# Side-chain substitutions in a nanobody against archaeal ribonuclease P protein component 4

The site on archaeal ribonuclease P protein component 4 posed a mixed chemical problem: flexible, positively charged lysines lay among nonpolar side chains and exposed backbone, and a single nanobody surface had to accommodate all three. None of these nanobodies was made or assayed, and all structures and binding effects were computed.

Target sequence: MKDYQRIGLERIKILMQMCRKYPDKAKRYTYLAKKLSMKTGLPIPREYKRWICKNCGEYLIPGKNCTVRLKNKLRIVTCKACGKIKRFNYANK

Starting nanobody sequence: QVQLVESGGGLVQAGGSLRLSCAASRILLFESAWAWFRRAPGKEREFVAAIRWYGGSTYYADSVKGRFTISRDHAKNTVSLQMNSLRPEDTAVYYCAITLGGSSLYSAEKYDYWGQGTRVTVSA

Modelled complex:
């Protein structure tokens, strides 16, 4: 992995981590991460991208703008803003 | 690094129809909104219509509701604007734009990528 790719990916990760640390600024951090991803060609890592609602674009924060429940080894996340349901396997990241 | 290319502009008589198309140079993997704005001579850009790329929700300026239809084609990576019942006041340069933000779809300053524009002239 080249240095610019490593640095760019770290910046994307930091922005995504800040979404949970500062929920009131999550829209801004998500926007900046998307912009950086498009500029660099680097993907937002799947462990963070799965928390971005594909339908409305909100960063999903359990207990604030989405609900999370576990059923049949699946994590079921429901966006409160648009009602879309996202399912993925319950596994360690 | 997203390039937008508009097409379909031209000259048409009042009451006529045109279909504008906008193609993006890259597939967007995130939710975005694609919009049409227009600028008439001597005026500021105004919002015309928008569509959420994955969610599919559509939004229209009051002045075009019922006459214009925005649509998307995921396979072609394009957005189209069907313009029916055209009026002379629809004369403008039409711009395609994409925002990665989720807040205001109506404000031109919130859009990240812009096309060069395609001219639409509606004669009386």

Residues were numbered sequentially along each chain, without an antibody numbering scheme. Each trial altered the binding loops (CDR1 to CDR3) of the baseline, the best design up to that point.

## Trial 1

Phenylalanine was put in place of Glu31, a CDR1 residue that lay against target Asn55, Cys56 and Gly57. The substitution was predicted to impair binding and was dropped. No reliable pose emerged, so contacts could not explain the result, although losing an acid near a basic surface was a plausible cost.

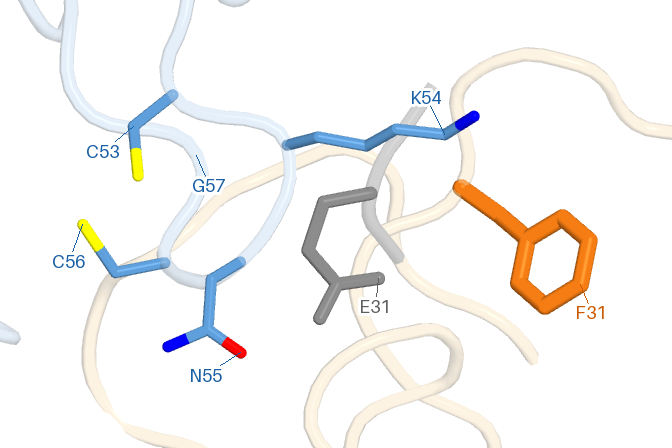
Phenylalanine (orange) in place of Glu31 (gray), overlaid on the earlier pose, with target residues Cys53 to Gly57 (blue). In every panel, a dashed line is a polar contact in that particular model; the text follows the consensus of the predictions, so the two can differ.

## Trial 2

This variant carried valine in place of Phe30, aspartate in place of Gly55 and tyrosine in place of Asp112. In CDR1, Phe30 had covered target Lys34, Met38 and Ile44, while Gly55 in CDR2 had grazed target Asn55. Asp112 in CDR3 had hydrogen-bonded to target Tyr31 and paired with target Lys35. The calculation disfavored the combination, and the starting design remained the baseline. The pose was uncertain, and no single change could be blamed.

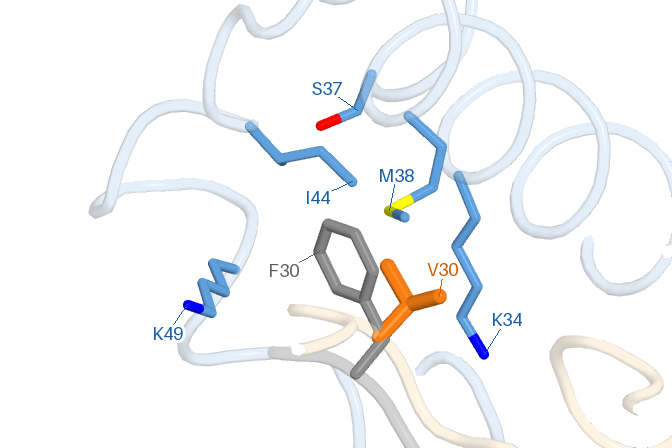
Valine in place of Phe30, overlaid on the earlier pose near target Lys34, Met38 and Ile44.

## Trial 3

CDR1 received isoleucine in place of Leu28, phenylalanine in place of Leu29 and aspartate in place of Phe30. Leu28 had rested on target Met38, Leu29 had scarcely reached target Lys49, and Phe30 had covered target Lys34, Met38 and Ile44. Together the substitutions were predicted to improve binding, and all were carried forward.

Phe29 took over the patch vacated by Phe30, Asp30 met target Lys54, and Ile28 only brushed target Met38. Binder Glu31 left target Asn55 and formed a salt bridge with target Lys34. The loop probably benefited from keeping a ring on the nonpolar patch while adding an acid among lysines.

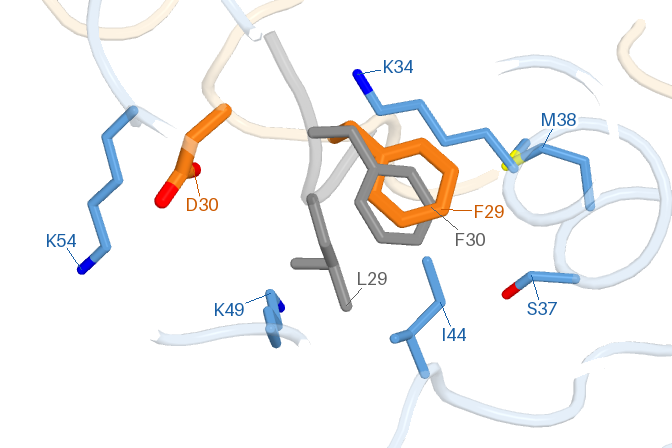
Aspartate in place of Phe30 and phenylalanine in place of Leu29, with target Lys34, Met38, Ile44 and Lys54.

## Trial 4

Glutamate was tried in place of Asp112, which lay against target Tyr31 and hydrogen-bonded to it. The variant came out behind in the prediction, so aspartate stayed. Glu112 kept both interactions, while binder Glu31 lost contact with target Lys54. The local contacts did not explain why the longer acid fared worse.

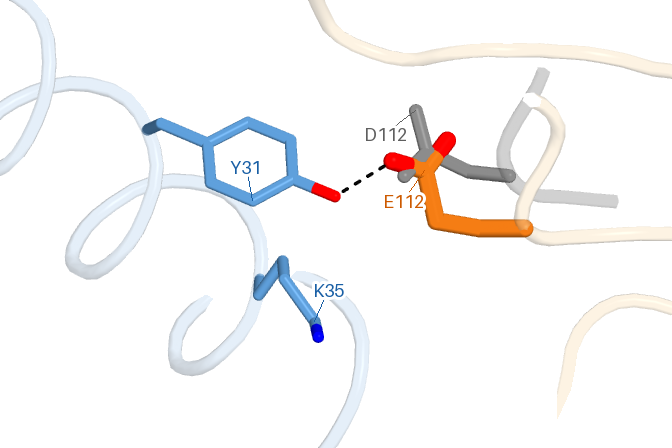
Glutamate in place of Asp112, beside target Tyr31 and Lys35.

## Trial 5

Tyrosine in place of Gly55 was combined with aspartate in place of Ser103. Gly55 had made only glancing contact with target Asn55, and Ser103 in CDR3 had no consistent partner. The pair was predicted to stabilize the complex and entered the baseline.

Tyr55 spread across target Lys54, Asn55 and Lys84, and Asp103 formed a salt bridge with target Lys27. Binder Arg52 gained a hydrogen bond to the backbone of target Asn55, and binder Glu31 reached target Ile52. Added packing, the new charge pair or both could have been responsible.

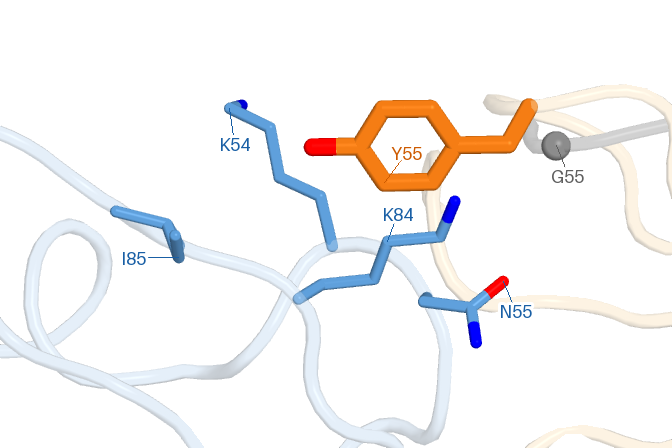
Tyrosine in place of Gly55, with target Lys54, Asn55, Lys84 and Ile85.

## Trial 6

Glutamate was introduced in place of Phe29, whose ring sat on target Lys34, Met38 and Ile44. This was predicted to be deleterious and was not kept. Glu29 still touched target Met38, hydrogen-bonded to target Ser37 and paired with target Lys49. Binder Glu31 exchanged its salt bridge to target Lys34 for others to Lys49 and Lys54. The new polar interactions apparently did not repay the loss of nonpolar burial.

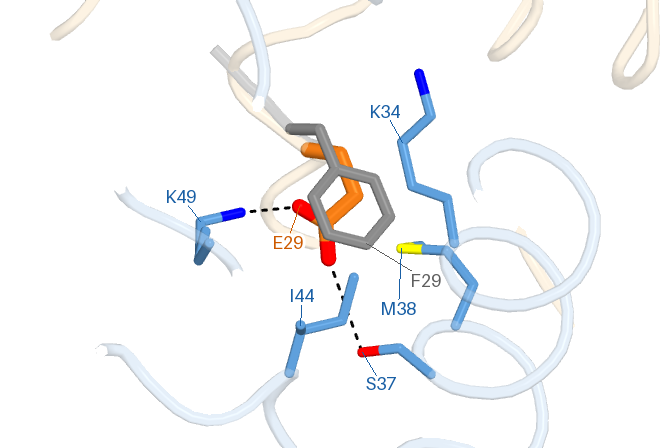
Glutamate in place of Phe29, with target Lys34, Ser37, Met38, Ile44 and Lys49.

## Trial 7

The next variant had arginine in place of Phe29 and serine in place of Tyr54. Phe29 had occupied the patch around target Met38, and Tyr54 in CDR2 had leaned on target Lys54. The calculation strongly disfavored the pair, leaving the baseline unchanged. The binder could not be placed with confidence. Removing two rings and bringing a positive charge toward lysines were both possible causes.

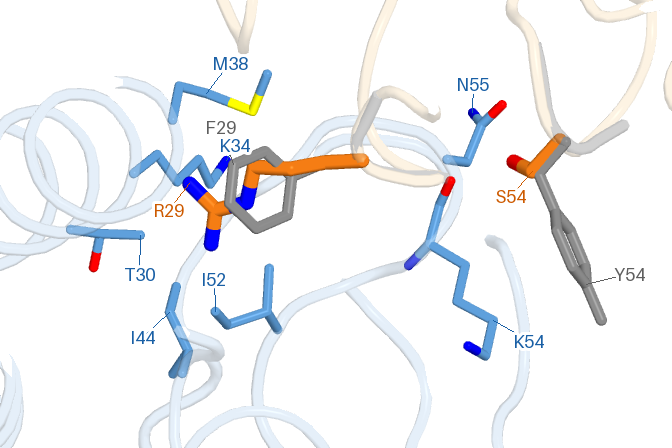
Arginine in place of Phe29 and serine in place of Tyr54, overlaid on the earlier pose near target Lys34, Met38 and Lys54.

## Trial 8

Glutamate in place of Phe29, threonine in place of Glu31 and glutamate in place of Tyr54 were tried together. The two rings had contacted the target's Met38 patch and Lys54, respectively. Glu31 had paired with target Lys34 and touched target Ile52, Lys54 and Gly57. The variant came out far behind in the prediction and was discarded.

Glu29 paired with target Lys49 and Glu54 still touched target Lys54, but Thr31 had no lasting contact. Binder Asp30 switched from target Lys54 to Lys49, and binder Arg26 lost its packing against target Met38. Extra negative charge seemed a poor exchange for the lost packing.

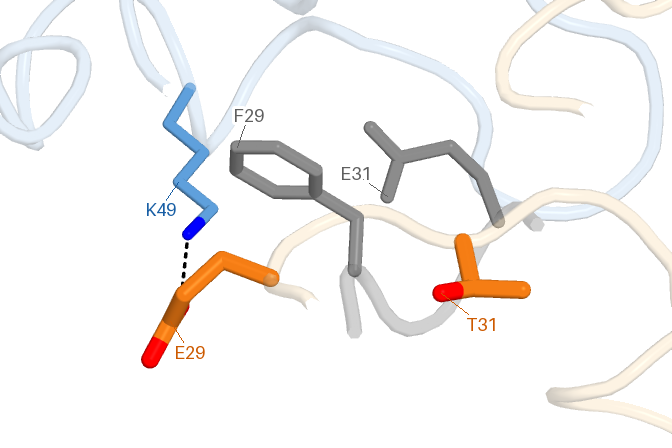
Threonine in place of Glu31 and glutamate in place of Phe29 near target Lys49, with the earlier binder overlaid on the new pose.

## Trial 9

Asparagine was put in place of Arg52, a CDR2 residue that lay along target Asn55 and hydrogen-bonded to its backbone. This single change was predicted to impair binding severely, and arginine was retained. No dependable pose was obtained. Asparagine was probably too short to reach the same backbone, which suggested that a well-placed positive residue could be valuable even against a basic target.

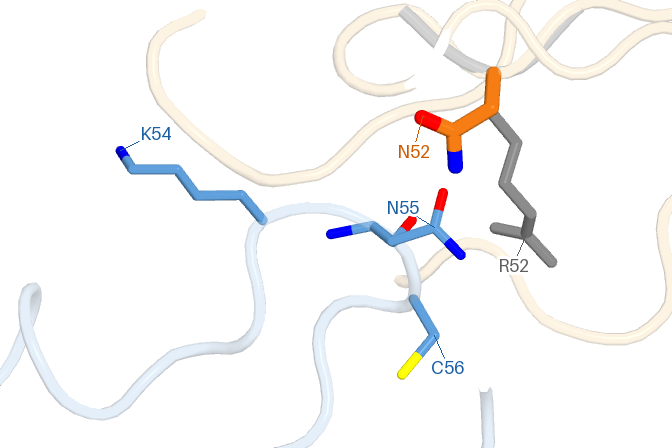
Asparagine in place of Arg52, overlaid on the earlier pose beside target Lys54, Asn55 and Cys56.

## Trial 10

Phenylalanine in place of Asp30 accompanied valine in place of Glu31. The two acids had formed salt bridges with target Lys54 and Lys34, respectively. The combination was predicted to destabilize the complex and was set aside.

Phe30 settled on target Lys34, Ile44 and Lys49, while Val31 found no regular partner. Binder Phe29 lost target Lys34 and Ile44, and binder Arg26 no longer rested on target Met38. The adjacent rings appeared to compete for one patch, with two charge pairs lost as well.

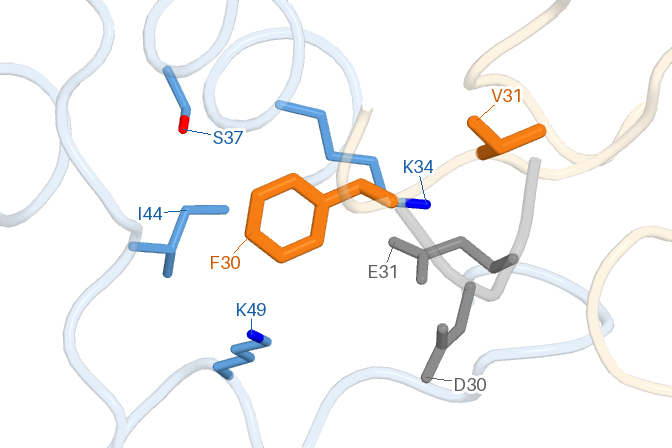
Valine in place of Glu31 and phenylalanine in place of Asp30 near target Lys34, Ile44 and Lys49, with the earlier binder overlaid on the new pose.

## Trial 11

Arginine in place of Phe29 was now paired with isoleucine in place of Glu31. Phe29 had covered the target's Met38 patch, and Glu31 had extended between target Lys34 and Lys54. Binding was predicted to be greatly impaired, and neither change was kept. With no trustworthy pose, the loss of both a ring and an acid was only a likely explanation.

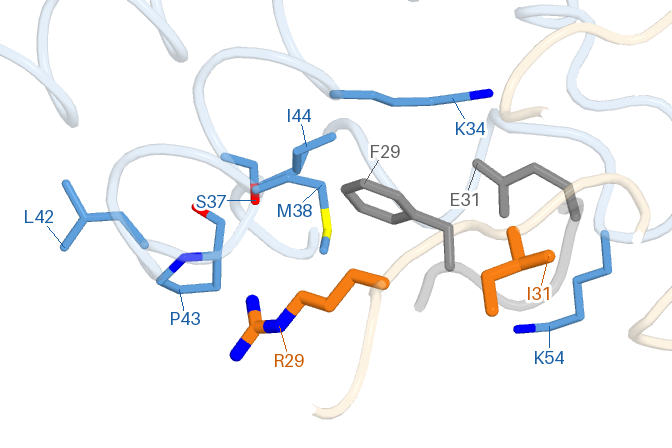
Isoleucine in place of Glu31 and arginine in place of Phe29, overlaid on the earlier pose near target Lys34, Met38, Ile44 and Lys54.

## Trial 12

Asparagine in place of Phe29 was the sole substitution, again at the contact with target Lys34, Met38 and Ile44. It was predicted to be highly deleterious, so phenylalanine remained. The binding geometry was unresolved. Because a neutral amide and an acid had each been disfavored here alone, the position probably needed nonpolar surface.

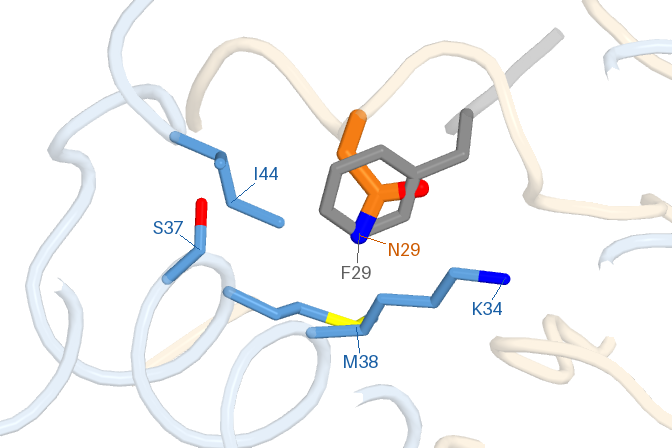
Asparagine in place of Phe29, with target Lys34, Ser37, Met38 and Ile44.

## Trial 13

Tryptophan was tried in place of Glu31, which paired with target Lys34 and touched target Ile52, Lys54 and Gly57. The calculation disfavored it, and the baseline stood. Trp31 contacted all four residues plus target Ile44 and Lys49, but could form no salt bridge. Binder Phe29 lost target Ile44, and binder Asp30 lost its bridge to target Lys54. Broader packing apparently did not compensate for removing the charge and disturbing the neighbors.

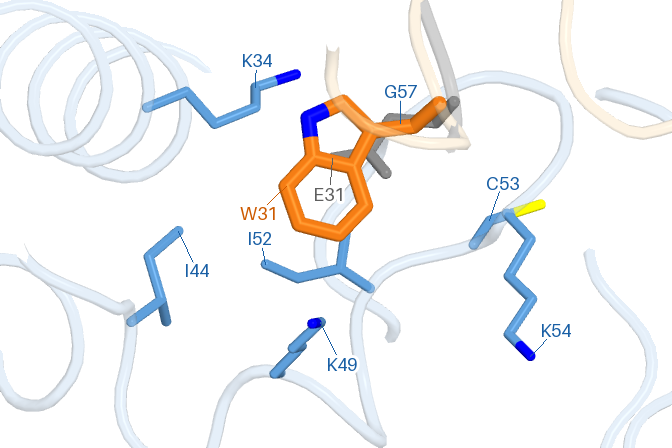
Tryptophan in place of Glu31, with target Lys34, Ile44, Lys49, Ile52 and Lys54.

## Trial 14

Threonine went in place of Asp30, the salt-bridge partner of target Lys54. The variant came out behind in the prediction and was not adopted. Thr30 hardly reached that lysine, and binder Tyr55 also lost contact with it. Binder Glu31 moved its salt bridge from target Lys34 to Lys49. The acid at position 30 therefore seemed to help organize nearby contacts as well as supplying its own.

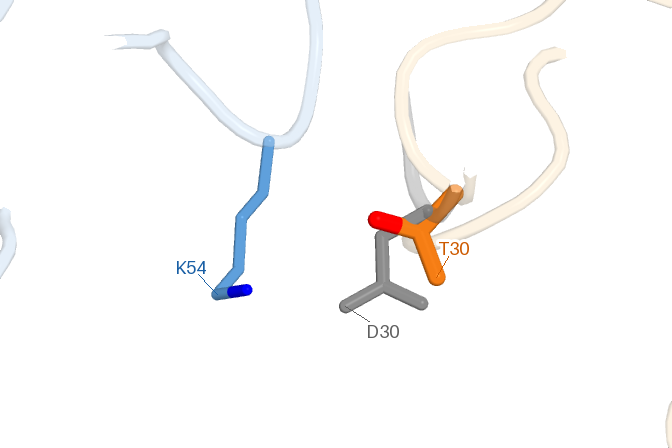
Threonine in place of Asp30, beside target Lys54.

## Trial 15

This trial combined tyrosine in place of Asp30, valine in place of Arg52 and phenylalanine in place of Tyr113. Asp30 had paired with target Lys54, Arg52 had hydrogen-bonded to the backbone of target Asn55, and Tyr113 in CDR3 had rested on target Met38. The set was predicted to destabilize the complex markedly and was rejected. No pose was reliable. Trials 9 and 14 made the first two changes plausible causes, while the effect of Phe113 remained unknown.

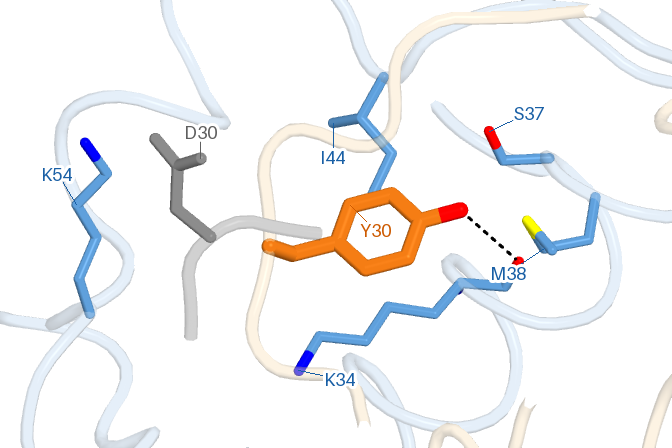
Tyrosine in place of Asp30, with target Lys34, Met38, Ile44 and Lys54.

## Trial 16

Isoleucine was put in place of Ser32, a CDR1 residue with no persistent target contact. The substitution was predicted to be beneficial and was carried forward.

Ile32 packed against target Asn55, and neighboring contacts shifted. Binder Phe29 stayed on target Met38 but exchanged target Lys34 and Ile44 for Gly41 and Pro43. Binder Asp30 gave up its bridge to target Lys54 and gained a backbone hydrogen bond with target Lys34. The benefit could have come from the added packing, the resettled loop or both.

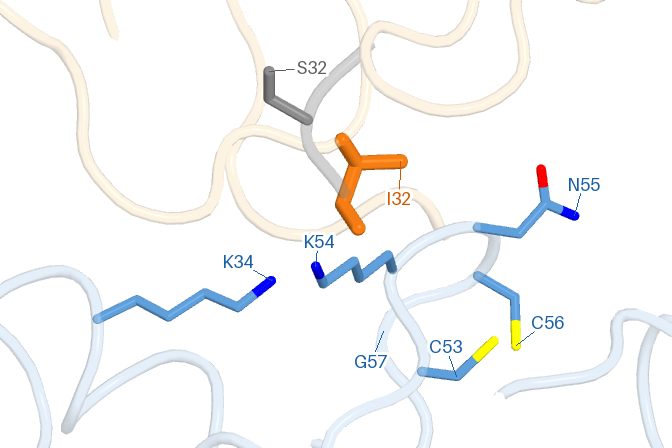
Isoleucine in place of Ser32, with target Lys34 and Cys53 to Gly57.

## Trial 17

Leucine in place of Phe29 was combined with alanine in place of Tyr55. Phe29 had contacted target Met38, Gly41 and Pro43. Tyr55 had covered target Lys54, Asn55 and Lys84 and hydrogen-bonded to the backbone of target Ile85. The pair was disfavored by the calculation and was not retained.

Leu29 kept only target Met38, Ala55 merely grazed target Asn55, and binder Arg26 lost its packing on target Met38. The smaller side chains probably covered too little surface, although their effects were not separated.

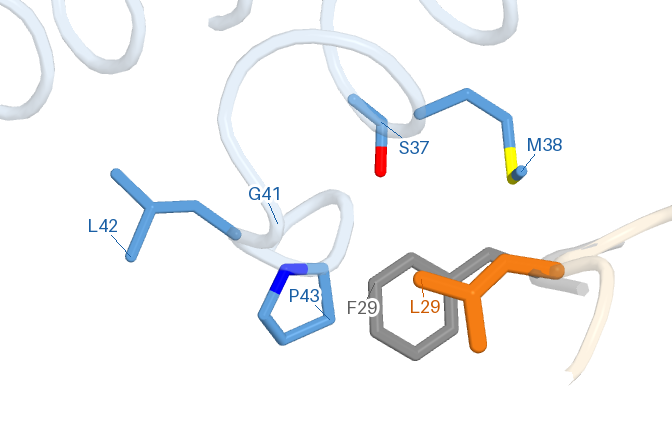
Leucine in place of Phe29, with target Met38, Gly41 and Pro43.

## The final design and the target's preferences

The best design was that of trial 16, which came out far ahead of the start in the prediction and had a confidently modelled interface. It differed from the start by Ile28, Phe29, Asp30, Ile32, Tyr55 and Asp103.

Final sequence: QVQLVESGGGLVQAGGSLRLSCAASRIIFDEIAWAWFRRAPGKEREFVAAIRWYYGSTYYADSVKGRFTISRDHAKNTVSLQMNSLRPEDTAVYYCAITLGGDSLYSAEKYDYWGQGTRVTVSA

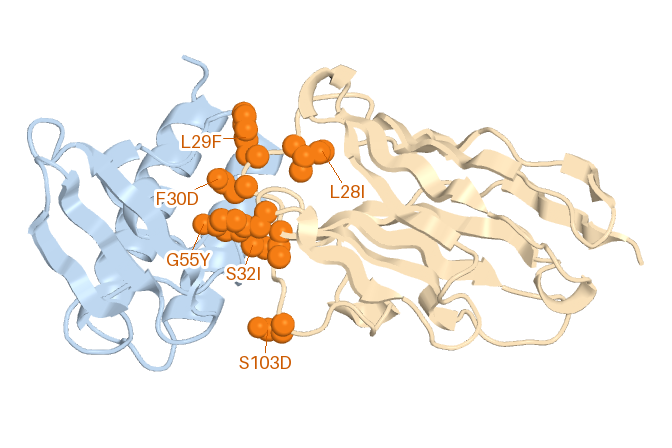
The whole final complex, with the target pale blue, the binder pale orange and side chains that differ from the start as orange spheres.

The predictions favored nonpolar cover around target Met38, supplied by binder Phe29 with Ile28, Tyr113 and Arg26, the last of which also hydrogen-bonded to the methionine's backbone. At target Lys54 and Asn55, they favored a long hydrogen-bond donor at binder position 52 and a nonpolar side chain at 32, alongside the rings of Tyr54 and Tyr55. Neither tyrosine was varied alone.

The favored acids had specific partners: binder Asp30, Asp103 and Asp112 paired with target Lys49, Lys27 and Lys35, respectively. Nearby, binder Leu100 lay across target Tyr31, Lys34 and Lys35. Glutamate was preferred to every alternative tried at binder position 31, although those comparisons preceded Ile32, and Glu31 was not among the final contacts.

The calculations argued against polar or charged residues at binder position 29, shortening Arg52, lengthening Asp112, and exchanging the acids at 30 and 31 for neutral side chains. Overall, they favored acids placed within reach of individual lysines, provided that aromatic packing and hydrogen bonds to the target backbone were preserved.